The target is an XRE family transcriptional regulator.

Target sequence: MARFFQTIDFLISAKQIRGKATYCRNNNLDRRHFDAQAKNHSLGHFQVSWLLGLIKDYNISADWLLTGKGDMFKK

Starting nanobody, numbered sequentially along the chain: QLQLVESGGGLVQAGGSLRLSCTASGSTDIMGWFRQGPGKEREFVASIVTSNGRTYYVDSVKGRFTISRDNAKNTLYLQMNSLKSEDTAVYYCAAVASGDSYPQWHWGKGTRVTVSS

None of these binders was made or assayed; all structures and binding outcomes are computed predictions.

## Candidate 1

Met31Ser + Val49Phe changed the binder's first two binding loops, CDR1 and CDR2. Met31 had no consistent target contact, while Val49 lay against target Phe73.

Set against the starting design, this variant was predicted to be a weaker binder. It could not be placed reliably on the target, so no contacts explained the loss.

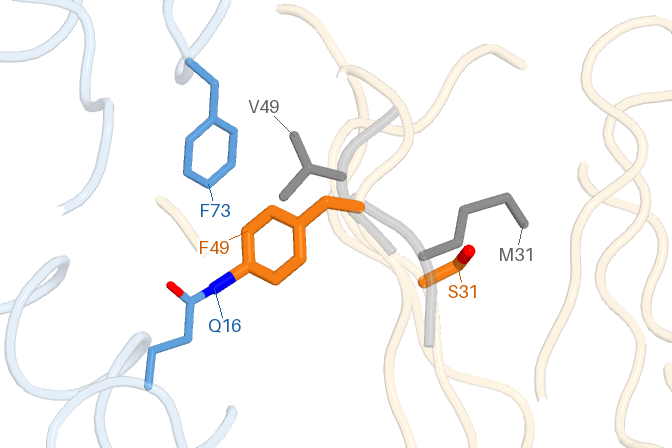
Met31Ser + Val49Phe near target Gln16 and Phe73, with old side chains gray, new ones orange and target residues blue. The close-ups each come from a single predicted structure, whose polar contacts are dashed; only those that persist from model to model count as bonds in the text.

## Candidate 2

Tyr56Gln + Pro103Ile + Trp105Arg came next. Binder Tyr56, just beyond CDR2, hydrogen-bonded to target Gln16. In CDR3, Pro103 nestled among target Gln6, Thr7, Phe10, Trp64 and Met72, while Trp105 covered Phe10 and Ala14 and hydrogen-bonded to Ser13.

Predicted binding was far looser than for the running best, and no dependable complex emerged. Losing proline's rigid ring and putting a charge over a nonpolar patch were both plausible causes.

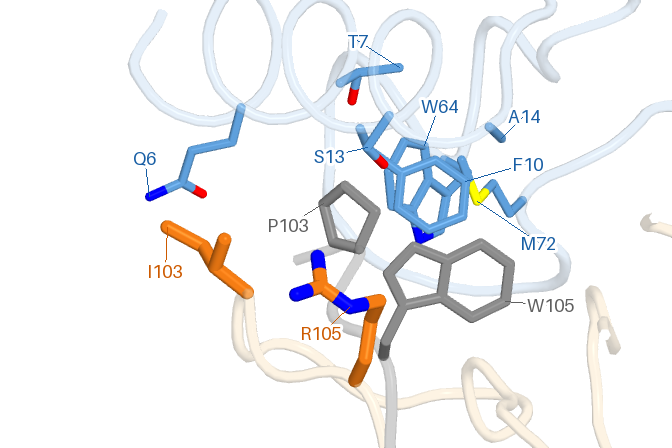
Pro103Ile + Trp105Arg overlaid on the earlier pose, with target Phe10, Ser13 and Trp64.

## Candidate 3

Val49Phe + Tyr56Ser + Ser101Tyr altered the binder's partners for target Phe73 and Gln16, along with a CDR3 serine that hydrogen-bonded to the target's Gly68 backbone and, through its own backbone, to Arg3.

Modelled binding was diminished, leaving the starting design as the running best. The geometry was uncertain, though tyrosine may have been too bulky for the serine's place.

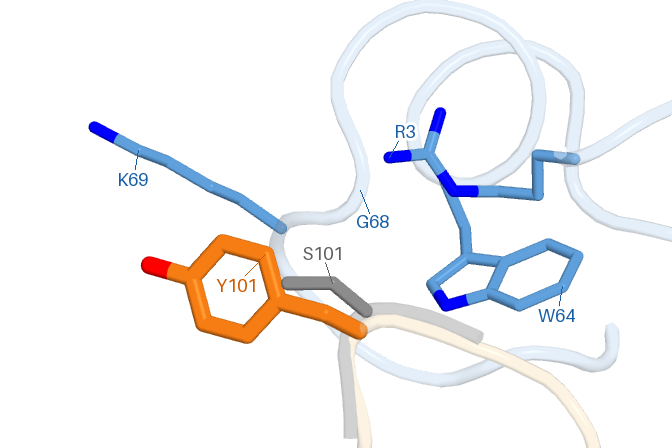
Ser101Tyr beside target Arg3, Trp64, Gly68 and Lys69.

## Candidate 4

Ile30Tyr + Val49Phe + Tyr56Gln again changed the partners of target Phe73 and Gln16, together with a CDR1 isoleucine that touched target Phe10 and Phe73.

The effect was to improve predicted binding, and all three edits were carried forward. Tyr30 kept both aromatic neighbours, reached target Ala14 and hydrogen-bonded to Gln16. Phe49 stayed on target Phe73, and Gln56 bonded to the backbone of target Lys15. Binder Asp29 shifted its packing from target Met72 to Asp71 and Phe73.

Tyrosine plausibly suited position 30 by offering a ring to the nonpolar patch and a hydroxyl to its polar rim, although no edit was isolated. Phe49 and Gln56 had each appeared in losing candidates, so those losses had not ruled them out.

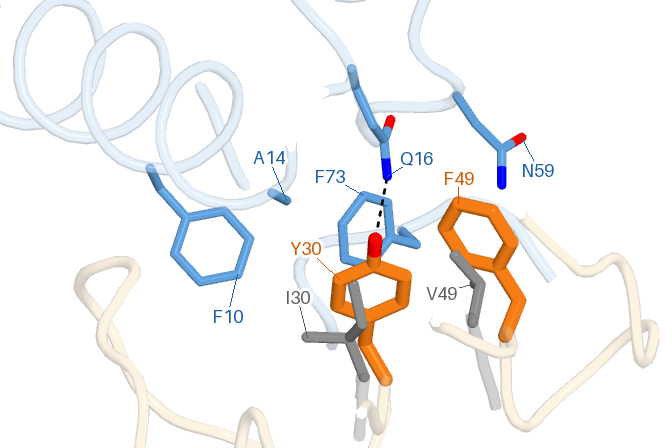
Ile30Tyr + Val49Phe with target Phe10, Ala14, Gln16 and Phe73.

## Candidate 5

Tyr30Asn + Tyr102Ile replaced the binder's new CDR1 tyrosine and a CDR3 tyrosine resting on the target helix at Arg3 and Gln6.

This variant was predicted to bind far more loosely than the running best and had no well-defined placement. Asparagine could still form hydrogen bonds, but probably could not cover target Phe10, Ala14 and Phe73 as the ring had.

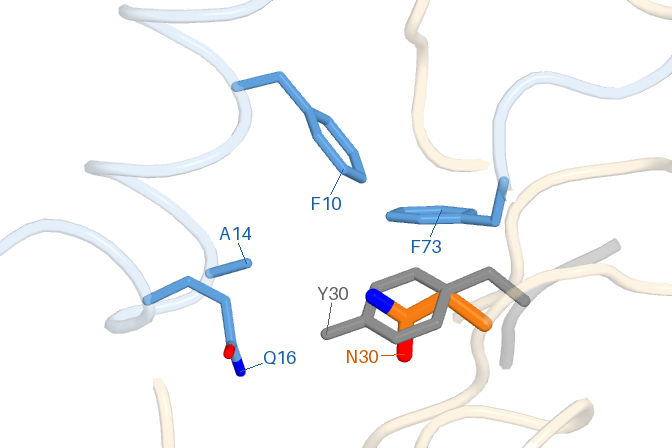
Tyr30Asn facing target Phe10, Ala14, Gln16 and Phe73.

## Candidate 6

Ser51Gly + Gln56Tyr + Gln104Tyr involved three polar binder residues. Ser51 in CDR2 touched target Lys75, Gln56 bonded to the Lys15 backbone, and Gln104 in CDR3 only grazed Phe10.

Against the running best, this was a much weaker binder in the prediction. Its orientation was unresolved, leaving the cause open. The starting design had accommodated Tyr56, so a more flexible CDR2 or crowding by the added rings in this new setting seemed possible.

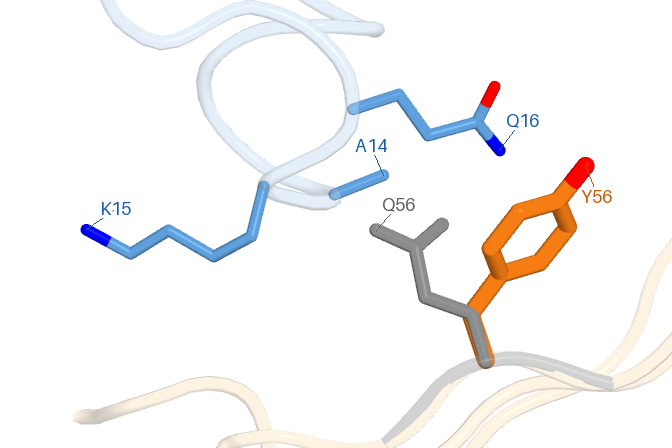
Gln56Tyr superimposed on the earlier pose, beside target Ala14, Lys15 and Gln16.

## Candidate 7

Ser101Gln + Pro103Gln put two glutamines into CDR3. Binder Ser101 had bonded to target Arg3 and Gly68, and Pro103 had sat against target Phe10, Trp64 and Met72.

Binding was expected to be far looser than for the running best. There were no trustworthy new contacts, but a flexible polar side chain was probably a poor substitute for proline in such hydrophobic surroundings.

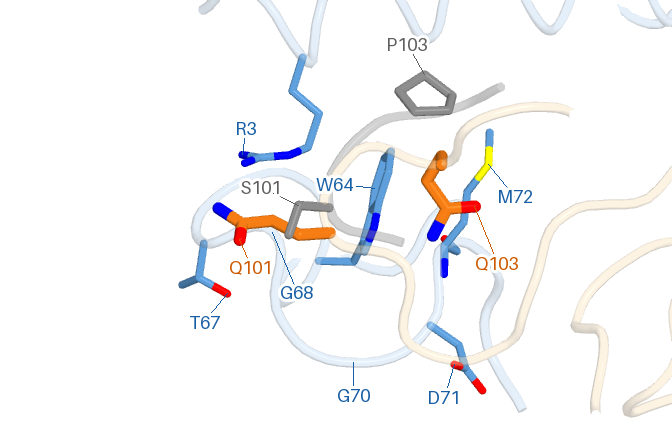
Ser101Gln + Pro103Gln laid onto the earlier pose, with target Arg3, Trp64, Gly68 and Met72.

## Candidate 8

Asp29Asn + Val96Tyr neutralized a CDR1 residue and enlarged one at the base of CDR3. Binder Asp29 lay near the like-charged target Asp71 and bonded to the Met72 and Phe73 backbone; Val96 touched target Phe10.

Computed binding was sharply diminished, with no clear binding mode. Any relief of charge repulsion may have been outweighed by forcing a large ring into valine's space.

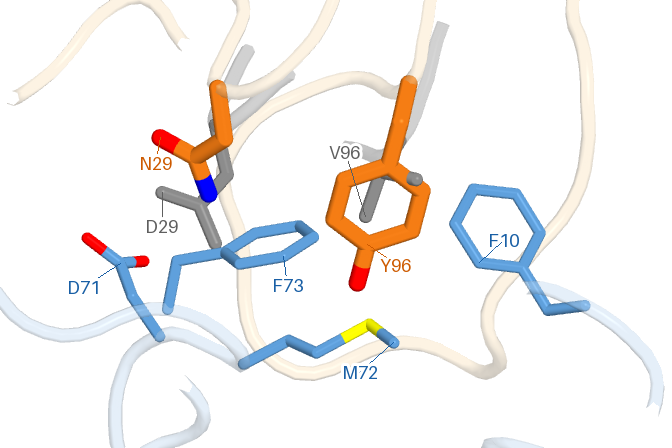
Asp29Asn + Val96Tyr with target Phe10, Asp71, Met72 and Phe73.

## Candidate 9

Asp29Tyr + Phe49Leu changed two binder residues that leaned on target Phe73, the first also bordering target Asp71.

The pair reduced predicted binding relative to the running best. Tyr29 hydrogen-bonded to target Asp71 and lay against Met72 and Phe73, but Leu49 made no lasting contact. Binder Arg54 and Ser101 gained bonds to target Gln16 and Trp64, respectively, while Tyr30 lost its Ala14 contact and Gln16 bond, and Ser51 left Lys75. The new hydrogen bonds apparently did not repay the contacts lost.

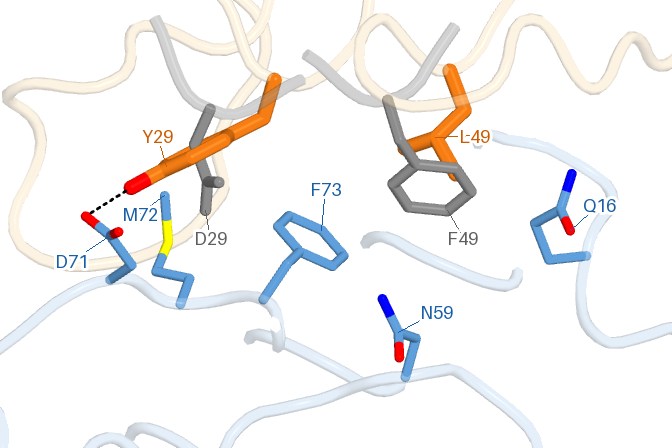
Asp29Tyr + Phe49Leu near target Asn59, Asp71, Met72 and Phe73.

## Candidate 10

Tyr30Asp + Tyr102Leu revisited the binder tyrosines, one spanning target Phe10, Ala14, Gln16 and Phe73, the other lying along Arg3 and Gln6.

The variant was modelled as binding much more loosely than the running best, and its position was indeterminate. Burying a carboxylate against aromatic rings would likely be costly, though the leucine's share could not be separated.

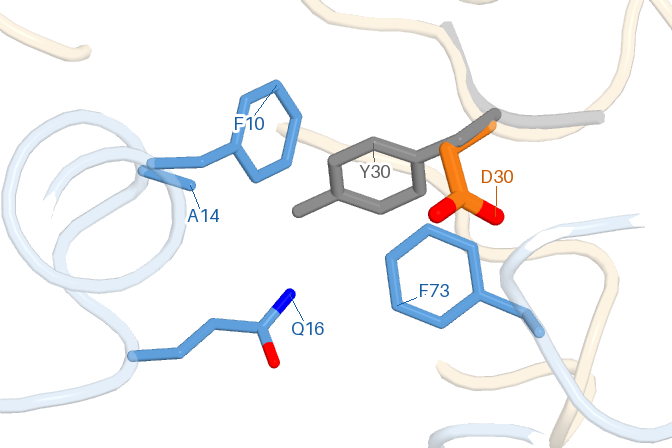
Tyr30Asp overlaid on the earlier pose, among target Phe10, Ala14, Gln16 and Phe73.

## Candidate 11

Tyr102Trp + Pro103Met enlarged adjacent CDR3 residues that together followed the target helix from Arg3 to Phe10, with the proline also touching Trp64 and Met72.

Compared with the running best, this was predicted to be a far weaker binder, without a credible docked arrangement. Both replacements were hydrophobic, which suggested that shape or loop rigidity mattered here beyond nonpolar character alone.

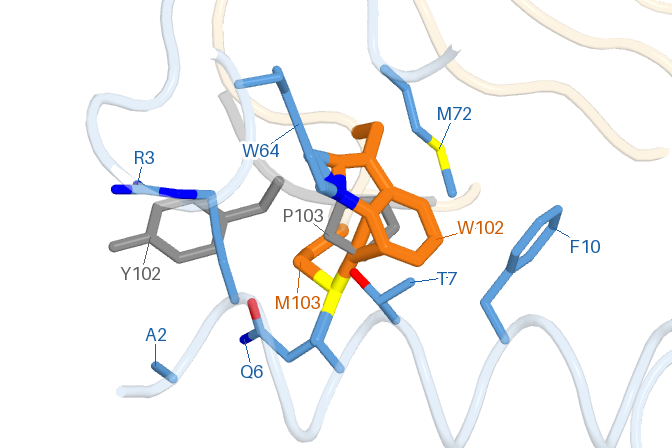
Tyr102Trp + Pro103Met with target Arg3, Gln6, Phe10 and Trp64.

## Candidate 12

Asp29Leu + Val96Glu + Pro103Leu replaced the binder aspartate bonded to the target's Met72 and Phe73 backbone, plus two neighbours of target Phe10.

Predicted binding came out far looser than for the running best, and the interface could not be defined. Leucine offers no side-chain hydrogen bonds, and glutamate would bring charge beside Phe10; either could have compounded the loss of proline.

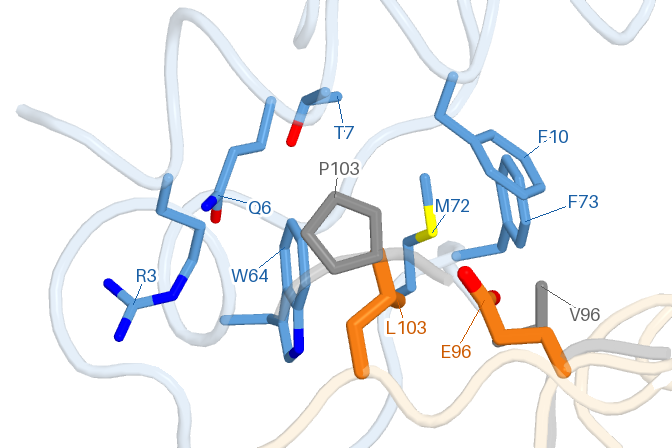
Val96Glu + Pro103Leu superimposed on the earlier pose, with target Phe10, Trp64, Met72 and Phe73.

## Candidate 13

Asp100Lys + Ser101Met edited CDR3 residues whose backbones bonded to target Trp64 and Arg3, respectively; the serine also held target Gly68.

Modelled binding was greatly diminished, leaving no reliable contacts to inspect. Backbone bonds can survive a substitution in principle, but a charge reversal and two longer side chains may have disturbed the loop presenting them.

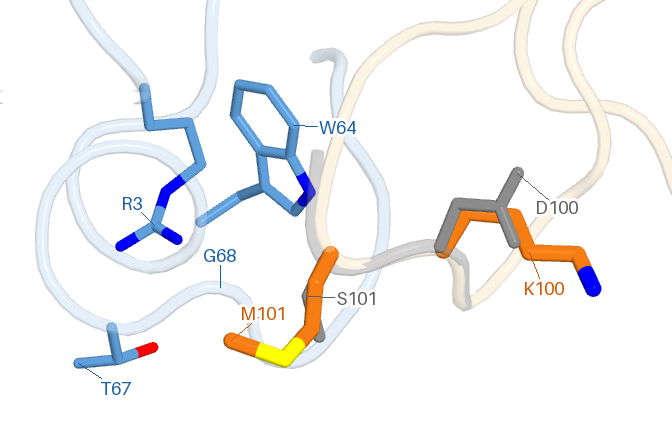
Asp100Lys + Ser101Met beside target Arg3, Trp64, Thr67 and Gly68.

## Candidate 14

Phe49Tyr + Ser101Arg + Pro103Asn added a hydroxyl to the binder ring on target Phe73 and replaced the CDR3 residues against target Gly68 and Phe10.

These edits greatly reduced predicted binding relative to the running best, and no convincing complex formed. The result echoed Ser101Gln + Pro103Gln, so CDR3 was the likelier cause, and little could be concluded about Tyr49.

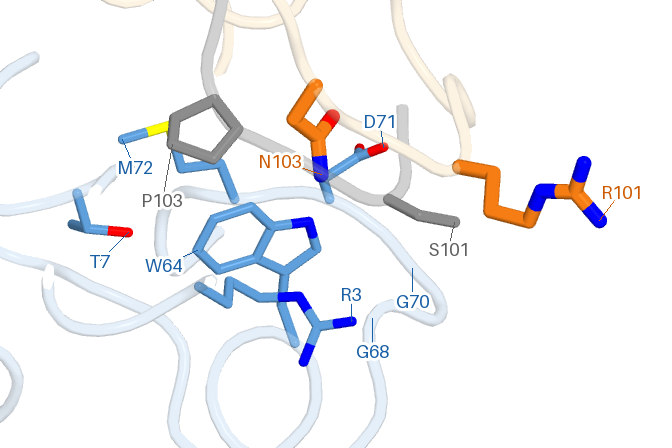
Ser101Arg + Pro103Asn laid onto the earlier pose, near target Arg3, Trp64, Gly68 and Met72.

## Candidate 15

Thr50Val + Val96Thr exchanged side chains of nearly identical shape. Binder Thr50 in CDR2 had no regular target contact, and Val96 rested on target Phe10.

The variant was predicted to bind far more tightly and became the running best, with both edits kept. Val50 still had no regular contact, and Thr96 still touched Phe10. Elsewhere, binder Tyr30 gained packing against target Leu11 and Gln16, and binder Ser47 bonded to the Ala14 backbone. Binder Asp29 no longer sat near target Asp71 and gave up its Met72 bond.

A subtle reseating may have improved packing and eased repulsion. The edited residues' own contacts did not explain the gain, and neither could be credited alone.

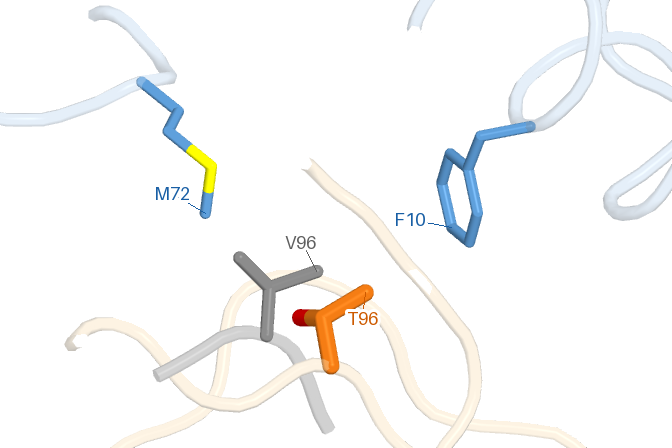
Val96Thr beside target Phe10 and Met72.

## Candidate 16

Tyr30Arg + Phe49Ile + Thr96Val restored valine beside target Phe10 and replaced two binder rings. Tyr30 had covered target Phe10, Leu11, Ala14, Gln16 and Phe73, while Phe49 touched Asn59 and Phe73.

Set against the running best, this was a far weaker binder by prediction, with no secure placement. Valine had been tolerated earlier, so losing the aromatic packing probably contributed, although the reversion may also have cost something.

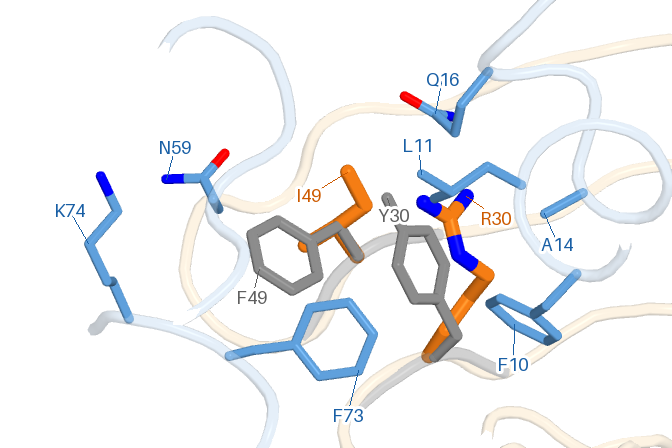
Tyr30Arg + Phe49Ile overlaid on the earlier pose, with target Phe10, Leu11, Asn59 and Phe73.

## What the predictions favor

The best design overall was candidate 15, carrying Ile30Tyr + Val49Phe + Thr50Val + Tyr56Gln + Val96Thr. Its interface was modelled with confidence, and its predicted binding was far stronger than the starting design's.

Final sequence: QLQLVESGGGLVQAGGSLRLSCTASGSTDYMGWFRQGPGKEREFVASIFVSNGRTQYVDSVKGRFTISRDNAKNTLYLQMNSLKSEDTAVYYCAATASGDSYPQWHWGKGTRVTVSS

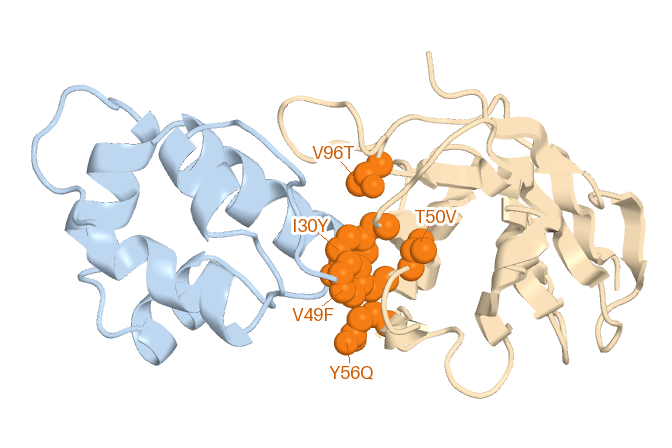
The whole final complex, with the target pale blue, the binder pale orange and side chains that differ from the start as orange spheres.

The predictions favored a binder that enclosed target Phe10 and Phe73. That meant tyrosine at binder position 30, an aromatic ring at 49, a small branched residue at 96, proline at 103 and tryptophan at 105. Threonine at 96 did best, in company with Val50. Around this core, binder Phe44 covered target Ala14 and Lys15, Gln56 touched Lys15, and Tyr102 met Gln6. Binder Ser47 and Arg54 supplied hydrogen bonds, the former to the target's Ala14 backbone and the latter to Gln16 and Asn59.

The predictions disfavored candidates with charge at binder positions 30, 96 or 105, a large ring at 96, longer side chains at 101, aliphatic replacements for the rings at 49 and 102, or any of the substitutes tried for Pro103. Because every candidate combined edits, these preferences remained inferences, best supported where the same position recurred with the same outcome.